The target is a GNAT family N-acetyltransferase from Vibrionales.

Target sequence: MMEEYLELDMLTLESISKAAGFPIERDVYLASRAESIEQGLLFEYRRQDKLIGYVTLRDLGGGQWFVPMFVVHPNYRSKAAFLFLFRSIADQLKNNHSTVLVSNVLRLNELSVQFHKHLGFEVTRENHLGYEFTLDLTPEVKDKWSNFLGIQR

Starting minibinder: MTAKEILERYYESMAKIIKENSSSEEAKEELFFLEEIYREFLSKIEESGSSSKSFLIVYQFNMQIMSIFLN

Predicted structure:
Amino acid sequence: MMEEYLELDMLTLESISKAAGFPIERDVYLASRAESIEQGLLFEYRRQDKLIGYVTLRDLGGGQWFVPMFVVHPNYRSKAAFLFLFRSIADQLKNNHSTVLVSNVLRLNELSVQFHKHLGFEVTRENHLGYEFTLDLTPEVKDKWSNFLGIQR
Amino acid sequence: MTAKEILERYYESMAKIIKENSSSEEAKEELFFLEEIYREFLSKIEESGSSSKSFLIVYQFNMQIMSIFLN
């Protein structure tokens, strides 16, 4: 189980992370995933027992939430996978009184950059290494989110 | 690698990025702040008493420095 998350991390992020100077360290990533599972803040999408993708969330306090991991298997990147995972994020944020969602994305991760822009995140900081993407969870954004994801209020 | 060795590697990677991408005055302030965070997390590792907690602390360090120094 834990190994599946690391295998997916290695498949999707290893070359980008290494090139940025922050190679994936096995024991560091396994410990993080175990903690997210224990906190109930790891959400996965599976098809026929295959792990297609997963996300993790972290509560930063004060209504601010962070997405450390949003990972989808490169051979199974579909609208269904992204919508399922993003719905998991939305449900958690709805249930926990949230106002801001933050994600940090390396420039080398071009797919993730375009994904965040498409979802309406705004770049709030950037440098040669990457972007800080922020989504203010205003009523307007929450309405779009509910309509886009099919979430009923 | 030990948790301390990974922590030091991540610290050194960020320090290099700061030195290469900031003016010398800005870099001094950023490096000072980075070193303070590094010392705090190193102390947490030394007090943790568990290798799995130590590795989690390293992950949290990496997330924090990426969030703070993404400029």
């Amino acid at each position: 189980m834990m190994e599946e998350y690391l295998e997916l991390d290695m498949l999707t992020l290893e070359s980008i992370s290494k090139a940025a100077g922050f190679p994936i360290e096995r024991d560091v990533y396994l410990a993080s995933r175990a903690e997210s599972i224990e906190q109930g803040l790891l959400f996965e999408y599976r098809r026929q027992d295959k792990l297609i993708g997963y996300v993790t969330l972290r509560d930063l306090g004060g209504g601010q939430w962070f997405v450390p991991m949003f990972v989808v298997h490169p051979n199974y990147r579909s609208k269904a996978a992204f919508l399922f995972l993003f719905r998991s994020i939305a449900d958690q944020l709805k249930n926990n009184h949230s106002t801001v969602l933050v994600s940090n994305v390396l420039r080398l991760n071009e797919l993730s950059v375009q994904f965040h822009k498409h979802l309406g995140f705004e770049v709030t900081r950037e440098n040669h290494l990457g972007y800080e993407f922020t989504l203010d969870l205003t009523p307007e954004v929450k309405d779009k989110w509910s309509n886009f994801l099919g979430i009923q209020r | 690698m030990t948790a301390k060795e990974i922590l030091e590697r991540y610290y050194e990677s960020m320090a290099k990025i700061i030195k290469e991408n900031s003016s010398s005055e800005e870099a001094k302030e950023e490096l000072f702040f980075l070193e303070e965070i590094y010392r705090e997390f190193l102390s947490k590792i030394e007090e943790s008493g568990s290798s799995s907690k130590s590795f989690l602390i390293v992950y949290q360090f990496n997330m924090q420095i990426m969030s703070i120094f993404l400029n």

All structures and binding outcomes here are computed predictions, and none has been checked by experiment.

## Variant 1: L70I

Taken on its own, L70I is predicted to be binding-neutral. Leu70, in the binder's C-terminal tail, rests against target Asn104 and Gly130 and hydrogen-bonds to Asn127 through its backbone. Isoleucine lies against Asn127 instead and keeps a backbone hydrogen bond to it, which may be why the swap is tolerated. The starting design stays.

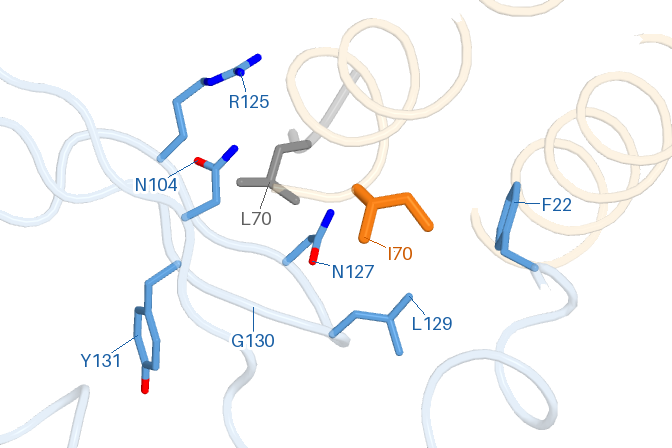
L70I, with the old side chain in gray, the new one in orange, and target residues including Asn104, Asn127 and Gly130 in blue. These views use one predicted model apiece and draw its polar contacts as dashes; the text goes by what most predictions agree on, which may be fewer bonds.

## Variant 2: L56S/V58F/I68Y

With L56S/V58F/I68Y, the binder is predicted to bind far more loosely, so the set is dropped. On binder helix 3, Leu56 covers target Ala31 and Glu35, and Val58 meets target Val28; Ile68 in the tail has no steady partner. The variant cannot be placed reliably on the target. Lost leucine packing or crowding by phenylalanine could be responsible, but neither is tested alone.

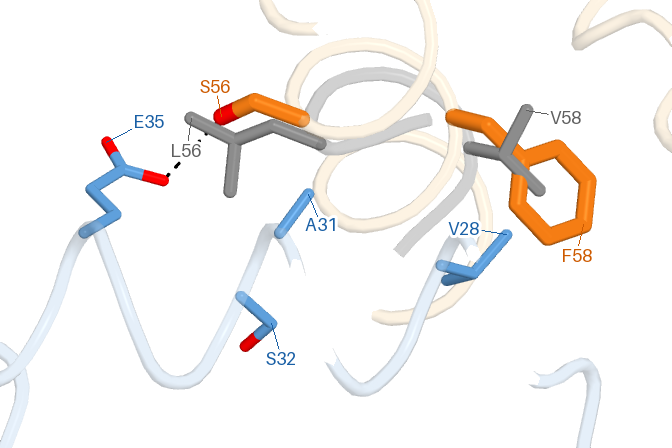
L56S and V58F beside target Val28, Ala31, Ser32 and Glu35.

## Variant 3: F69M

Predicted binding under F69M is improved. The backbone of binder Phe69 hydrogen-bonds to target Asn127, whereas methionine at this tail position makes no lasting contact, so the contacts don't explain the gain. This becomes the best design so far.

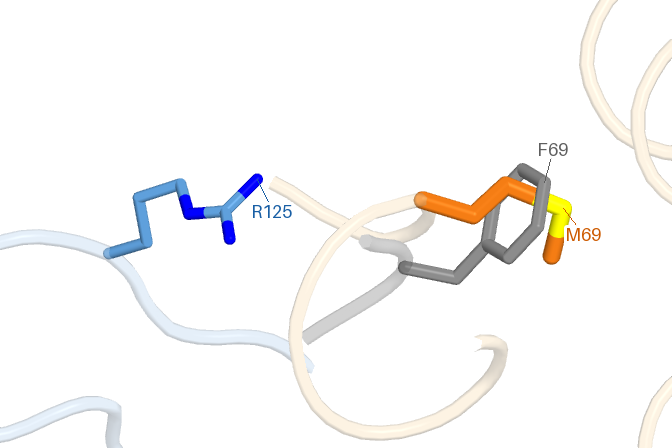
F69M near target Arg125.

## Variant 4: S22N/Q60Y/M69F

In the S22N/Q60Y/M69F variant, the binder's modelled hold on the target is weaker. Gln60 on helix 3 only grazes target Glu35 and Arg58, while tyrosine settles against Arg58. Binder loop positions 22 and 69 have no steady contact before or after. Undoing the helpful F69M is a plausible cause, though the other mutations may contribute. None is kept.

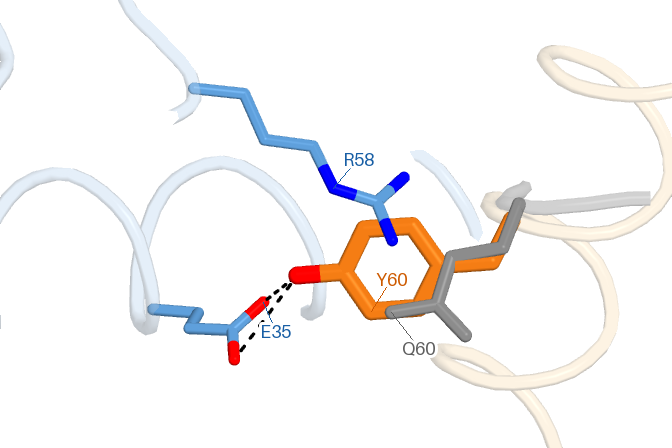
Q60Y with target Glu35 and Arg58.

## Variant 5: I17L/S52R/M66F

Taken as a set, I17L/S52R/M66F appears binding-neutral in the prediction and is not adopted. On helix 1, residue 17 keeps target Phe22 and trades His128 for Leu129. On helix 3, Ser52 hardly reaches target Ala31, but arginine contacts Ala31 and Ala34 and forms salt bridges with Glu35 and Glu38. Binder residue 66 extends its reach from target Leu129 to Asn104, Leu106 and Gly130 as well. A larger footprint does not guarantee a better prediction.

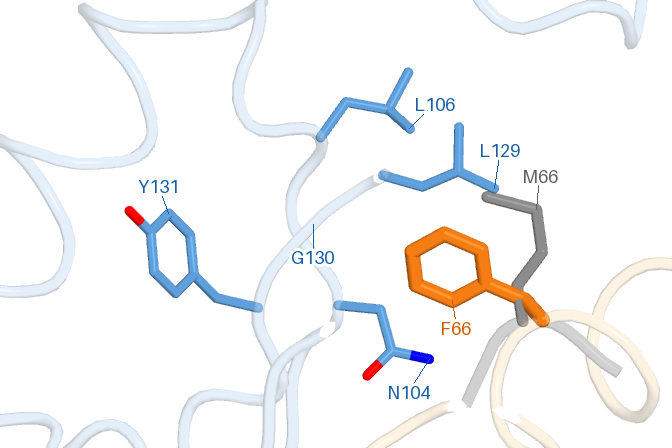
M66F among target Asn104, Leu106, Leu129, Gly130 and Tyr131.

## Variant 6: F55Y/M63E

With F55Y/M63E, the binder is expected to bind much like the best design so far, which stays. Both sites are on helix 3. Tyr55 lies on target Asp27 and Val28 just as phenylalanine does. Residue 63 gives up methionine's packing against target Phe66 for a salt bridge to target Arg58, possibly an even trade.

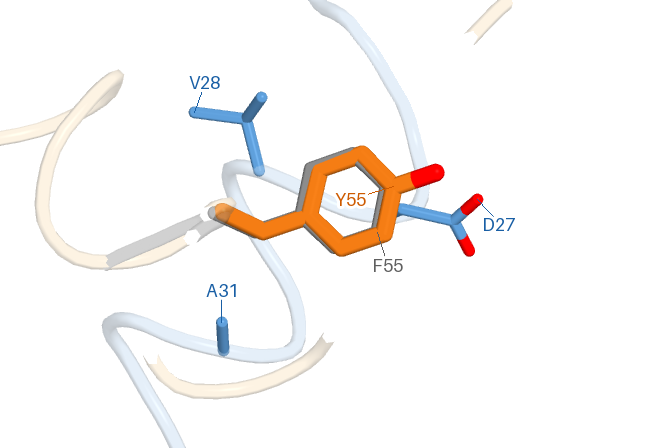
F55Y against target Asp27, Val28 and Ala31.

## Variant 7: I17M/L56K/M63Q

Computed binding under I17M/L56K/M63Q is badly impaired, and the set is discarded. Binder residue 17 leaves target Phe22 and His128 for Leu129. Lys56 retains target Glu35 but loses leucine's contacts with Ala31 and Ser32, while Gln63 still touches target Phe66. Thinner packing on both binder helices may explain the drop.

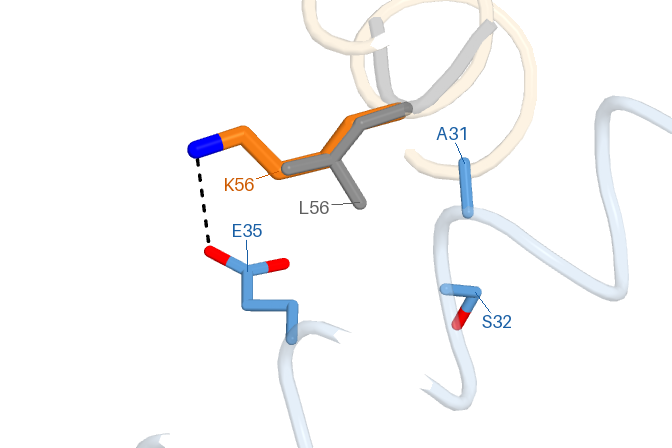
L56K next to target Ala31, Ser32 and Glu35.

## Variant 8: Y10D/S13T

Taken as a pair, Y10D/S13T is predicted to favor binding. Both helix 1 positions stay against target Phe22, and residue 13 against Gly21, but their hydrogen bonds to the target backbone disappear (Tyr10 to Pro23, Ser13 to Gly21). Nearby, binder Arg9 gains packing with target Glu25, and binder Ile6 loses Val28. The helix may seat better, although the contacts offer no clear reason. Both mutations carry forward.

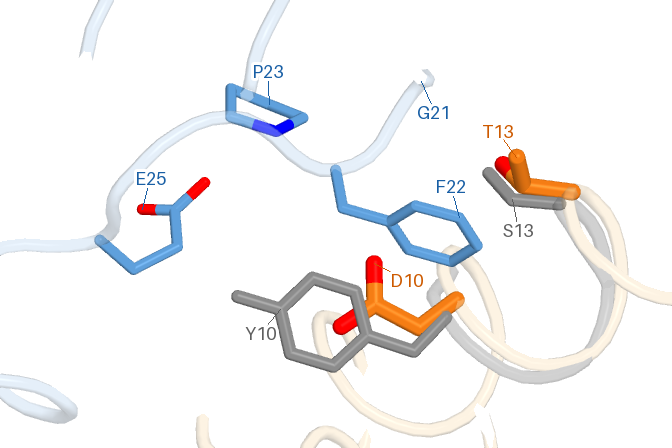
Y10D and S13T along target Gly21, Phe22, Pro23 and Glu25.

## Variant 9: I6P/S52K/I68Y

In the I6P/S52K/I68Y variant, the predicted hold is far weaker. Pro6 still meets target Glu25, Lys52 gains a salt bridge to target Glu38, and Tyr68 skims target Arg125. Elsewhere, binder Ile17 picks up His128, and Met63 loses target Phe66. Proline lacks the backbone NH that a helix relies on, so a disturbed helix 1 is a reasonable suspect. The set is dropped.

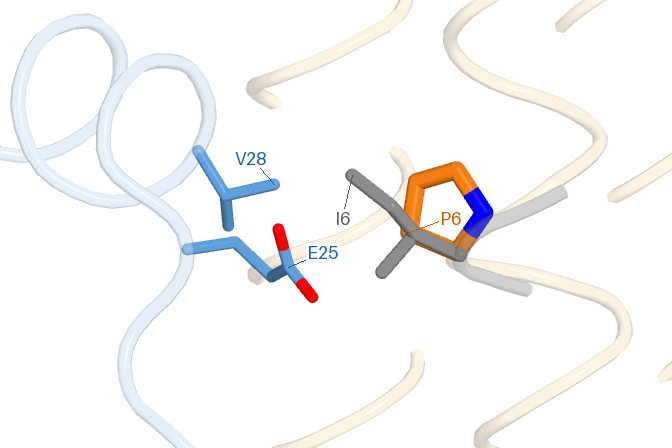
I6P near target Glu25 and Val28.

## Variant 10: E26K/M63E/M66F

With E26K/M63E/M66F, the binder is predicted to bind more tightly and becomes the best design so far. Position 26 on helix 2 has no steady target contact either way. Glu63 exchanges packing on target Phe66 for a salt bridge with Arg58. The binder's own residue 66 moves from target Phe22 to a patch formed by Asn104, Leu106, Leu129, Gly130 and Tyr131, and its backbone hydrogen-bonds to Asn127.

An aromatic ring plausibly suits those leucines and the tyrosine. Still, M63E and M66F each appeared earlier in a neutral variant, so the gain may depend on the combination or the background.

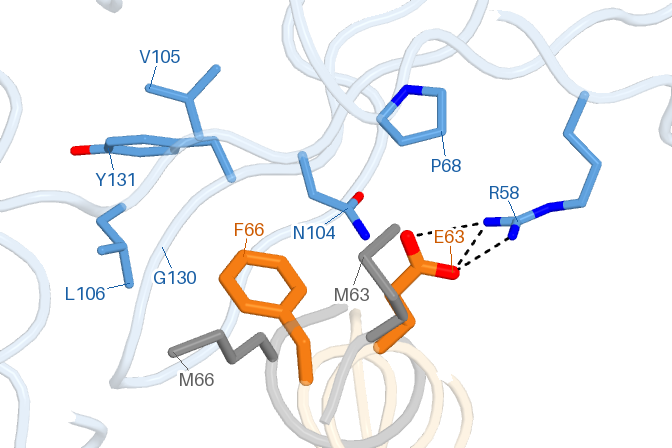
M63E and M66F with target residues including Arg58, Asn104, Leu106 and Tyr131.

## Variant 11: E63Y

Modelled binding under E63Y is impaired. Tyrosine leans on target Phe66 and forfeits the Arg58 salt bridge. The binder's C-terminal end also gains contacts with target Arg125 while losing backbone hydrogen bonds to Glu126 and Asn127. This single mutation suggests that the charge pair is worth more here than aromatic packing, so Glu63 stays.

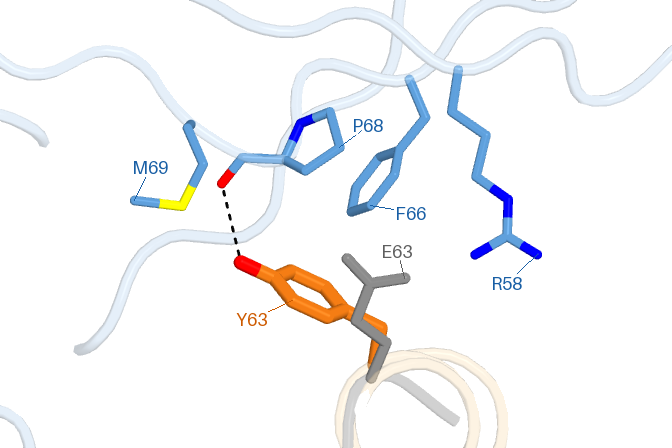
E63Y beside target Arg58, Phe66, Pro68 and Met69.

## Variant 12: T13Y/F55A

Taken together, T13Y/F55A is predicted to strongly disfavor binding and is not kept. Tyr13 adds packing and a hydrogen bond at target Ala20, but binder Arg9 loses its packing with Glu25, and Ile17 with Phe22. Ala55 keeps target Asp27 but no longer reaches Val28. Extra bulk may displace helix 1 while the missing ring loosens helix 3; the effects can't be separated.

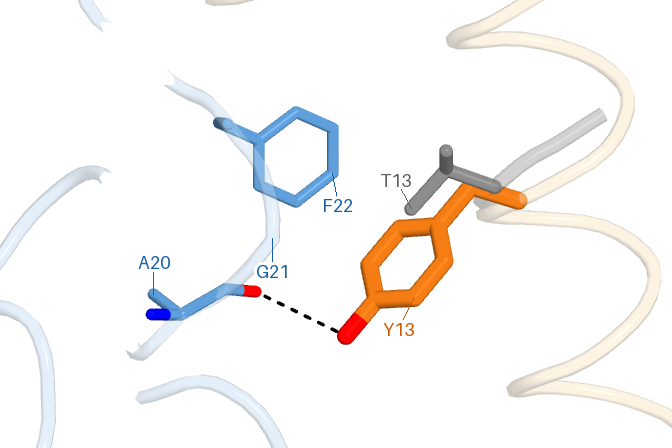
T13Y at target Ala20, Gly21 and Phe22.

## Variant 13: I6M/R9Y/I17L

In the I6M/R9Y/I17L variant, the computed hold is much weaker, and no dependable complex emerges. Beforehand, binder Ile6 and Arg9 both touch target Glu25, and Ile17 touches Phe22. Tyrosine cannot reproduce arginine's salt bridge to Glu25, and I17L was tolerated in variant 5, which casts suspicion on R9Y without proving it. All three are dropped.

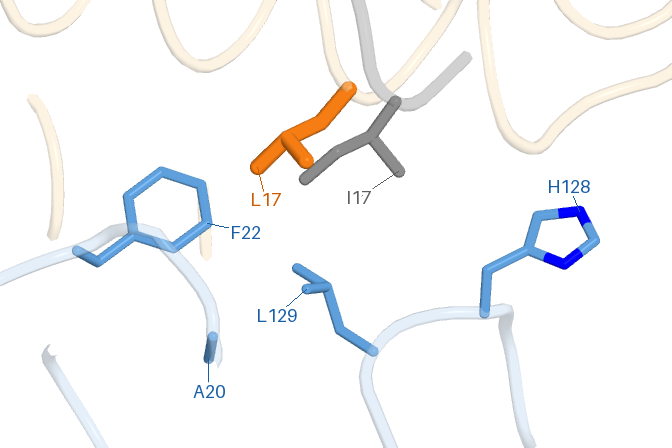
I17L, laid onto the earlier design's pose, near target Ala20, Phe22, His128 and Leu129.

## Variant 14: R9Q/F66H/I68Q

With R9Q/F66H/I68Q, the binder is expected to bind far more loosely, and the variant is set aside. Its placement is too uncertain to read new contacts. Glutamine removes the charge that pairs binder Arg9 with target Glu25, and histidine offers a more polar ring to the target's Leu106/Leu129 patch. Either seems a likelier cost than replacing Ile68, which only brushes target Asn127.

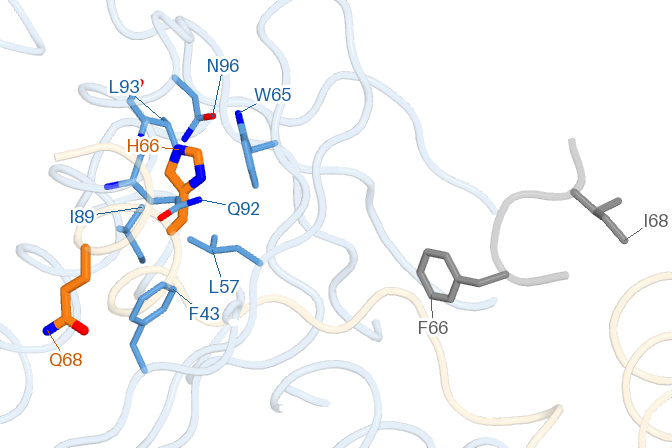
F66H and I68Q, laid onto the earlier design's pose, with target residues including Phe43, Leu57, Trp65 and Ile89.

## Variant 15: I68L

Predicted binding under I68L is preserved. Isoleucine's marginal contact with target Asn127 gives way to no steady contact, consistent with this tail side chain contributing little to the interface. The binder keeps Ile68.

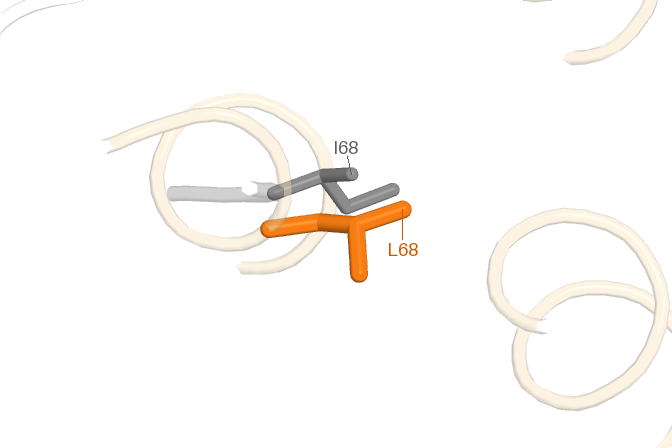
I68L, with no target residue close enough to be drawn.

## Variant 16: R9M/I17V/N21Y

In the R9M/I17V/N21Y variant, the modelled hold is far weaker, with no trustworthy binding orientation. The original helix 1 residues each have a target partner: Arg9 pairs with Glu25, Ile17 meets Phe22, and Asn21 sits against His128. Losing the charge, shortening residue 17 or enlarging residue 21 could each hurt. Nothing carries forward.

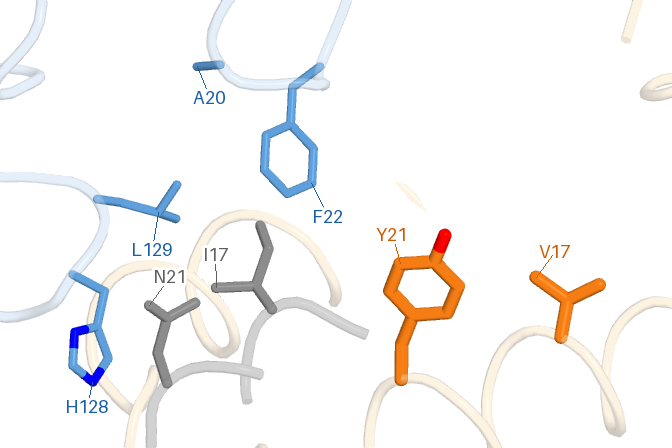
I17V and N21Y, laid onto the earlier design's pose, beside target Ala20, Phe22, His128 and Leu129.

## Variant 17: D10P/F55R/L70R

Taken as a group, D10P/F55R/L70R is predicted to heavily disfavor binding and is discarded. Binder Asp10 normally contacts target Phe22, Phe55 covers Asp27 and Val28, and Leu70 lies along Arg125, Glu126 and Asn127. The variant has no reliable placement, but a mid-helix proline and charges replacing hydrophobic packing are all plausible liabilities.

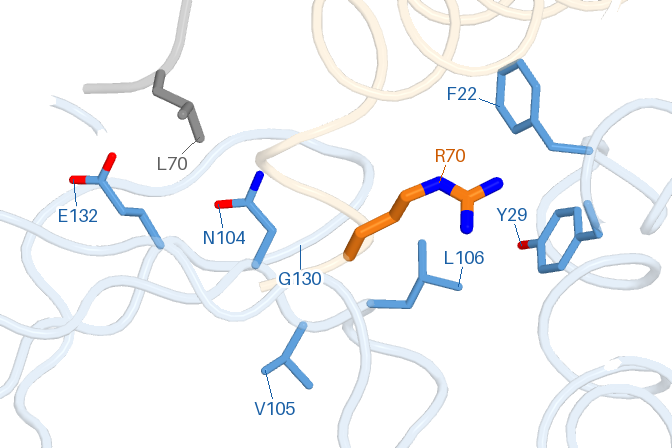
L70R, laid onto the earlier design's pose, with target residues including Phe22, Tyr29, Asn104 and Glu132.

## Variant 18: N21H

With N21H, the binder is predicted to bind about as well as the best design so far. Asn21 on helix 1 rests against target His128 and hydrogen-bonds to it through the backbone. Histidine also provides packing and a hydrogen bond there, which may explain the tie. Asn21 stays.

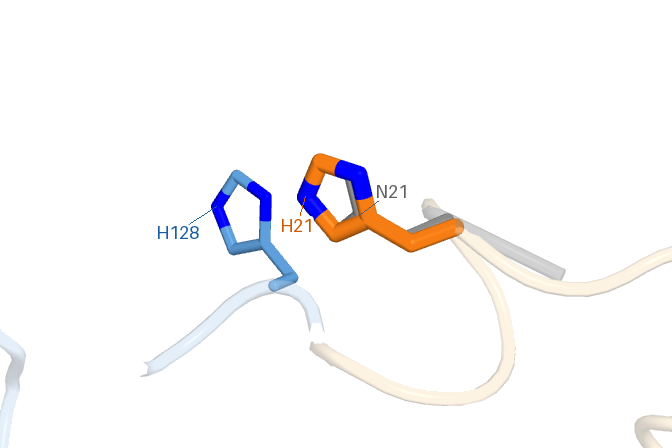
N21H next to target His128.

## Variant 19: I65F/F66K/L70H

Computed binding under I65F/F66K/L70H is severely impaired, so the set is rejected. Binder Phe65 scarcely reaches target Phe22, which isoleucine sits against. Lys66 retains only Asn104 from the ring's target patch, and His70 retains only Arg125. Binder Met14 also loses Leu129, and Asn71 its backbone hydrogen bond to Glu126. A charge facing a largely nonpolar patch probably contributes, though it isn't isolated.

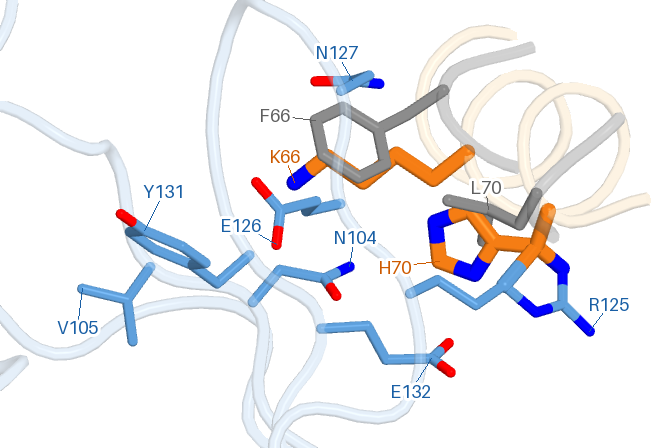
F66K and L70H among target residues including Asn104, Arg125, Glu126 and Asn127.

## What the predictions favor

The overall best is variant 10, which carries Y10D/S13T/E26K/M63E/M66F/F69M. It is predicted to bind far better than the starting design, with a confidently modelled interface.

Final sequence: MTAKEILERDYETMAKIIKENSSSEKAKEELFFLEEIYREFLSKIEESGSSSKSFLIVYQFNEQIFSIMLN

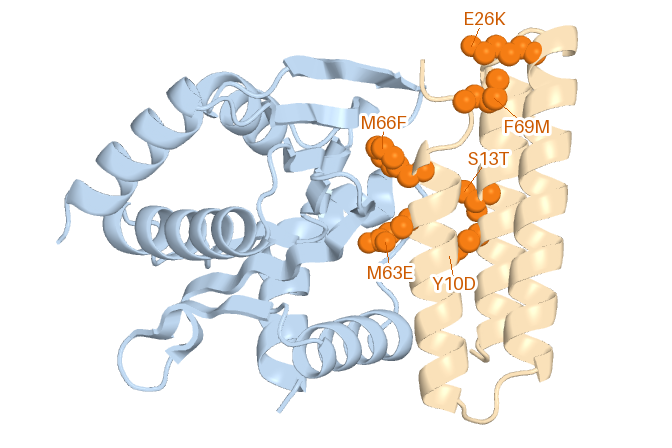
The whole final complex, with the target in pale blue, the binder in pale orange and side chains that differ from the start as orange spheres.

On binder helix 1, the predictions favor surrounding target Phe22 with compact residues at 10 and 13 (Asp and Thr) and hydrophobic ones at 14 and 17 (Met and Ile). Arg9 supplies a positive charge for target Glu25, with Ile6 alongside. Every variant replacing Arg9 fares far worse, though always with other mutations present. At position 21, either asparagine or histidine suits target His128.

On helix 3, they favor hydrophobic and aromatic side chains (Phe55, Leu56, Val58 and Tyr59) against the target helix from Asp27 to Glu35, and Ile65 against target Phe22. The preferred combination also has glutamate at 63 for target Arg58 and phenylalanine at 66 for the patch around target Leu106, Leu129 and Tyr131. In the tail, Leu70 and the Asn71 backbone engage target residues 125 to 127, and methionine is preferred over phenylalanine at 69 for no visible reason.

The changes to avoid, judging mostly from combined mutations, are prolines in helix 1, a bulky residue at 13, small or charged residues at 55 and 56, and polar or charged ones at 66. Added contacts alone are a poor guide: neither variant with new salt bridges from binder position 52 improves predicted binding.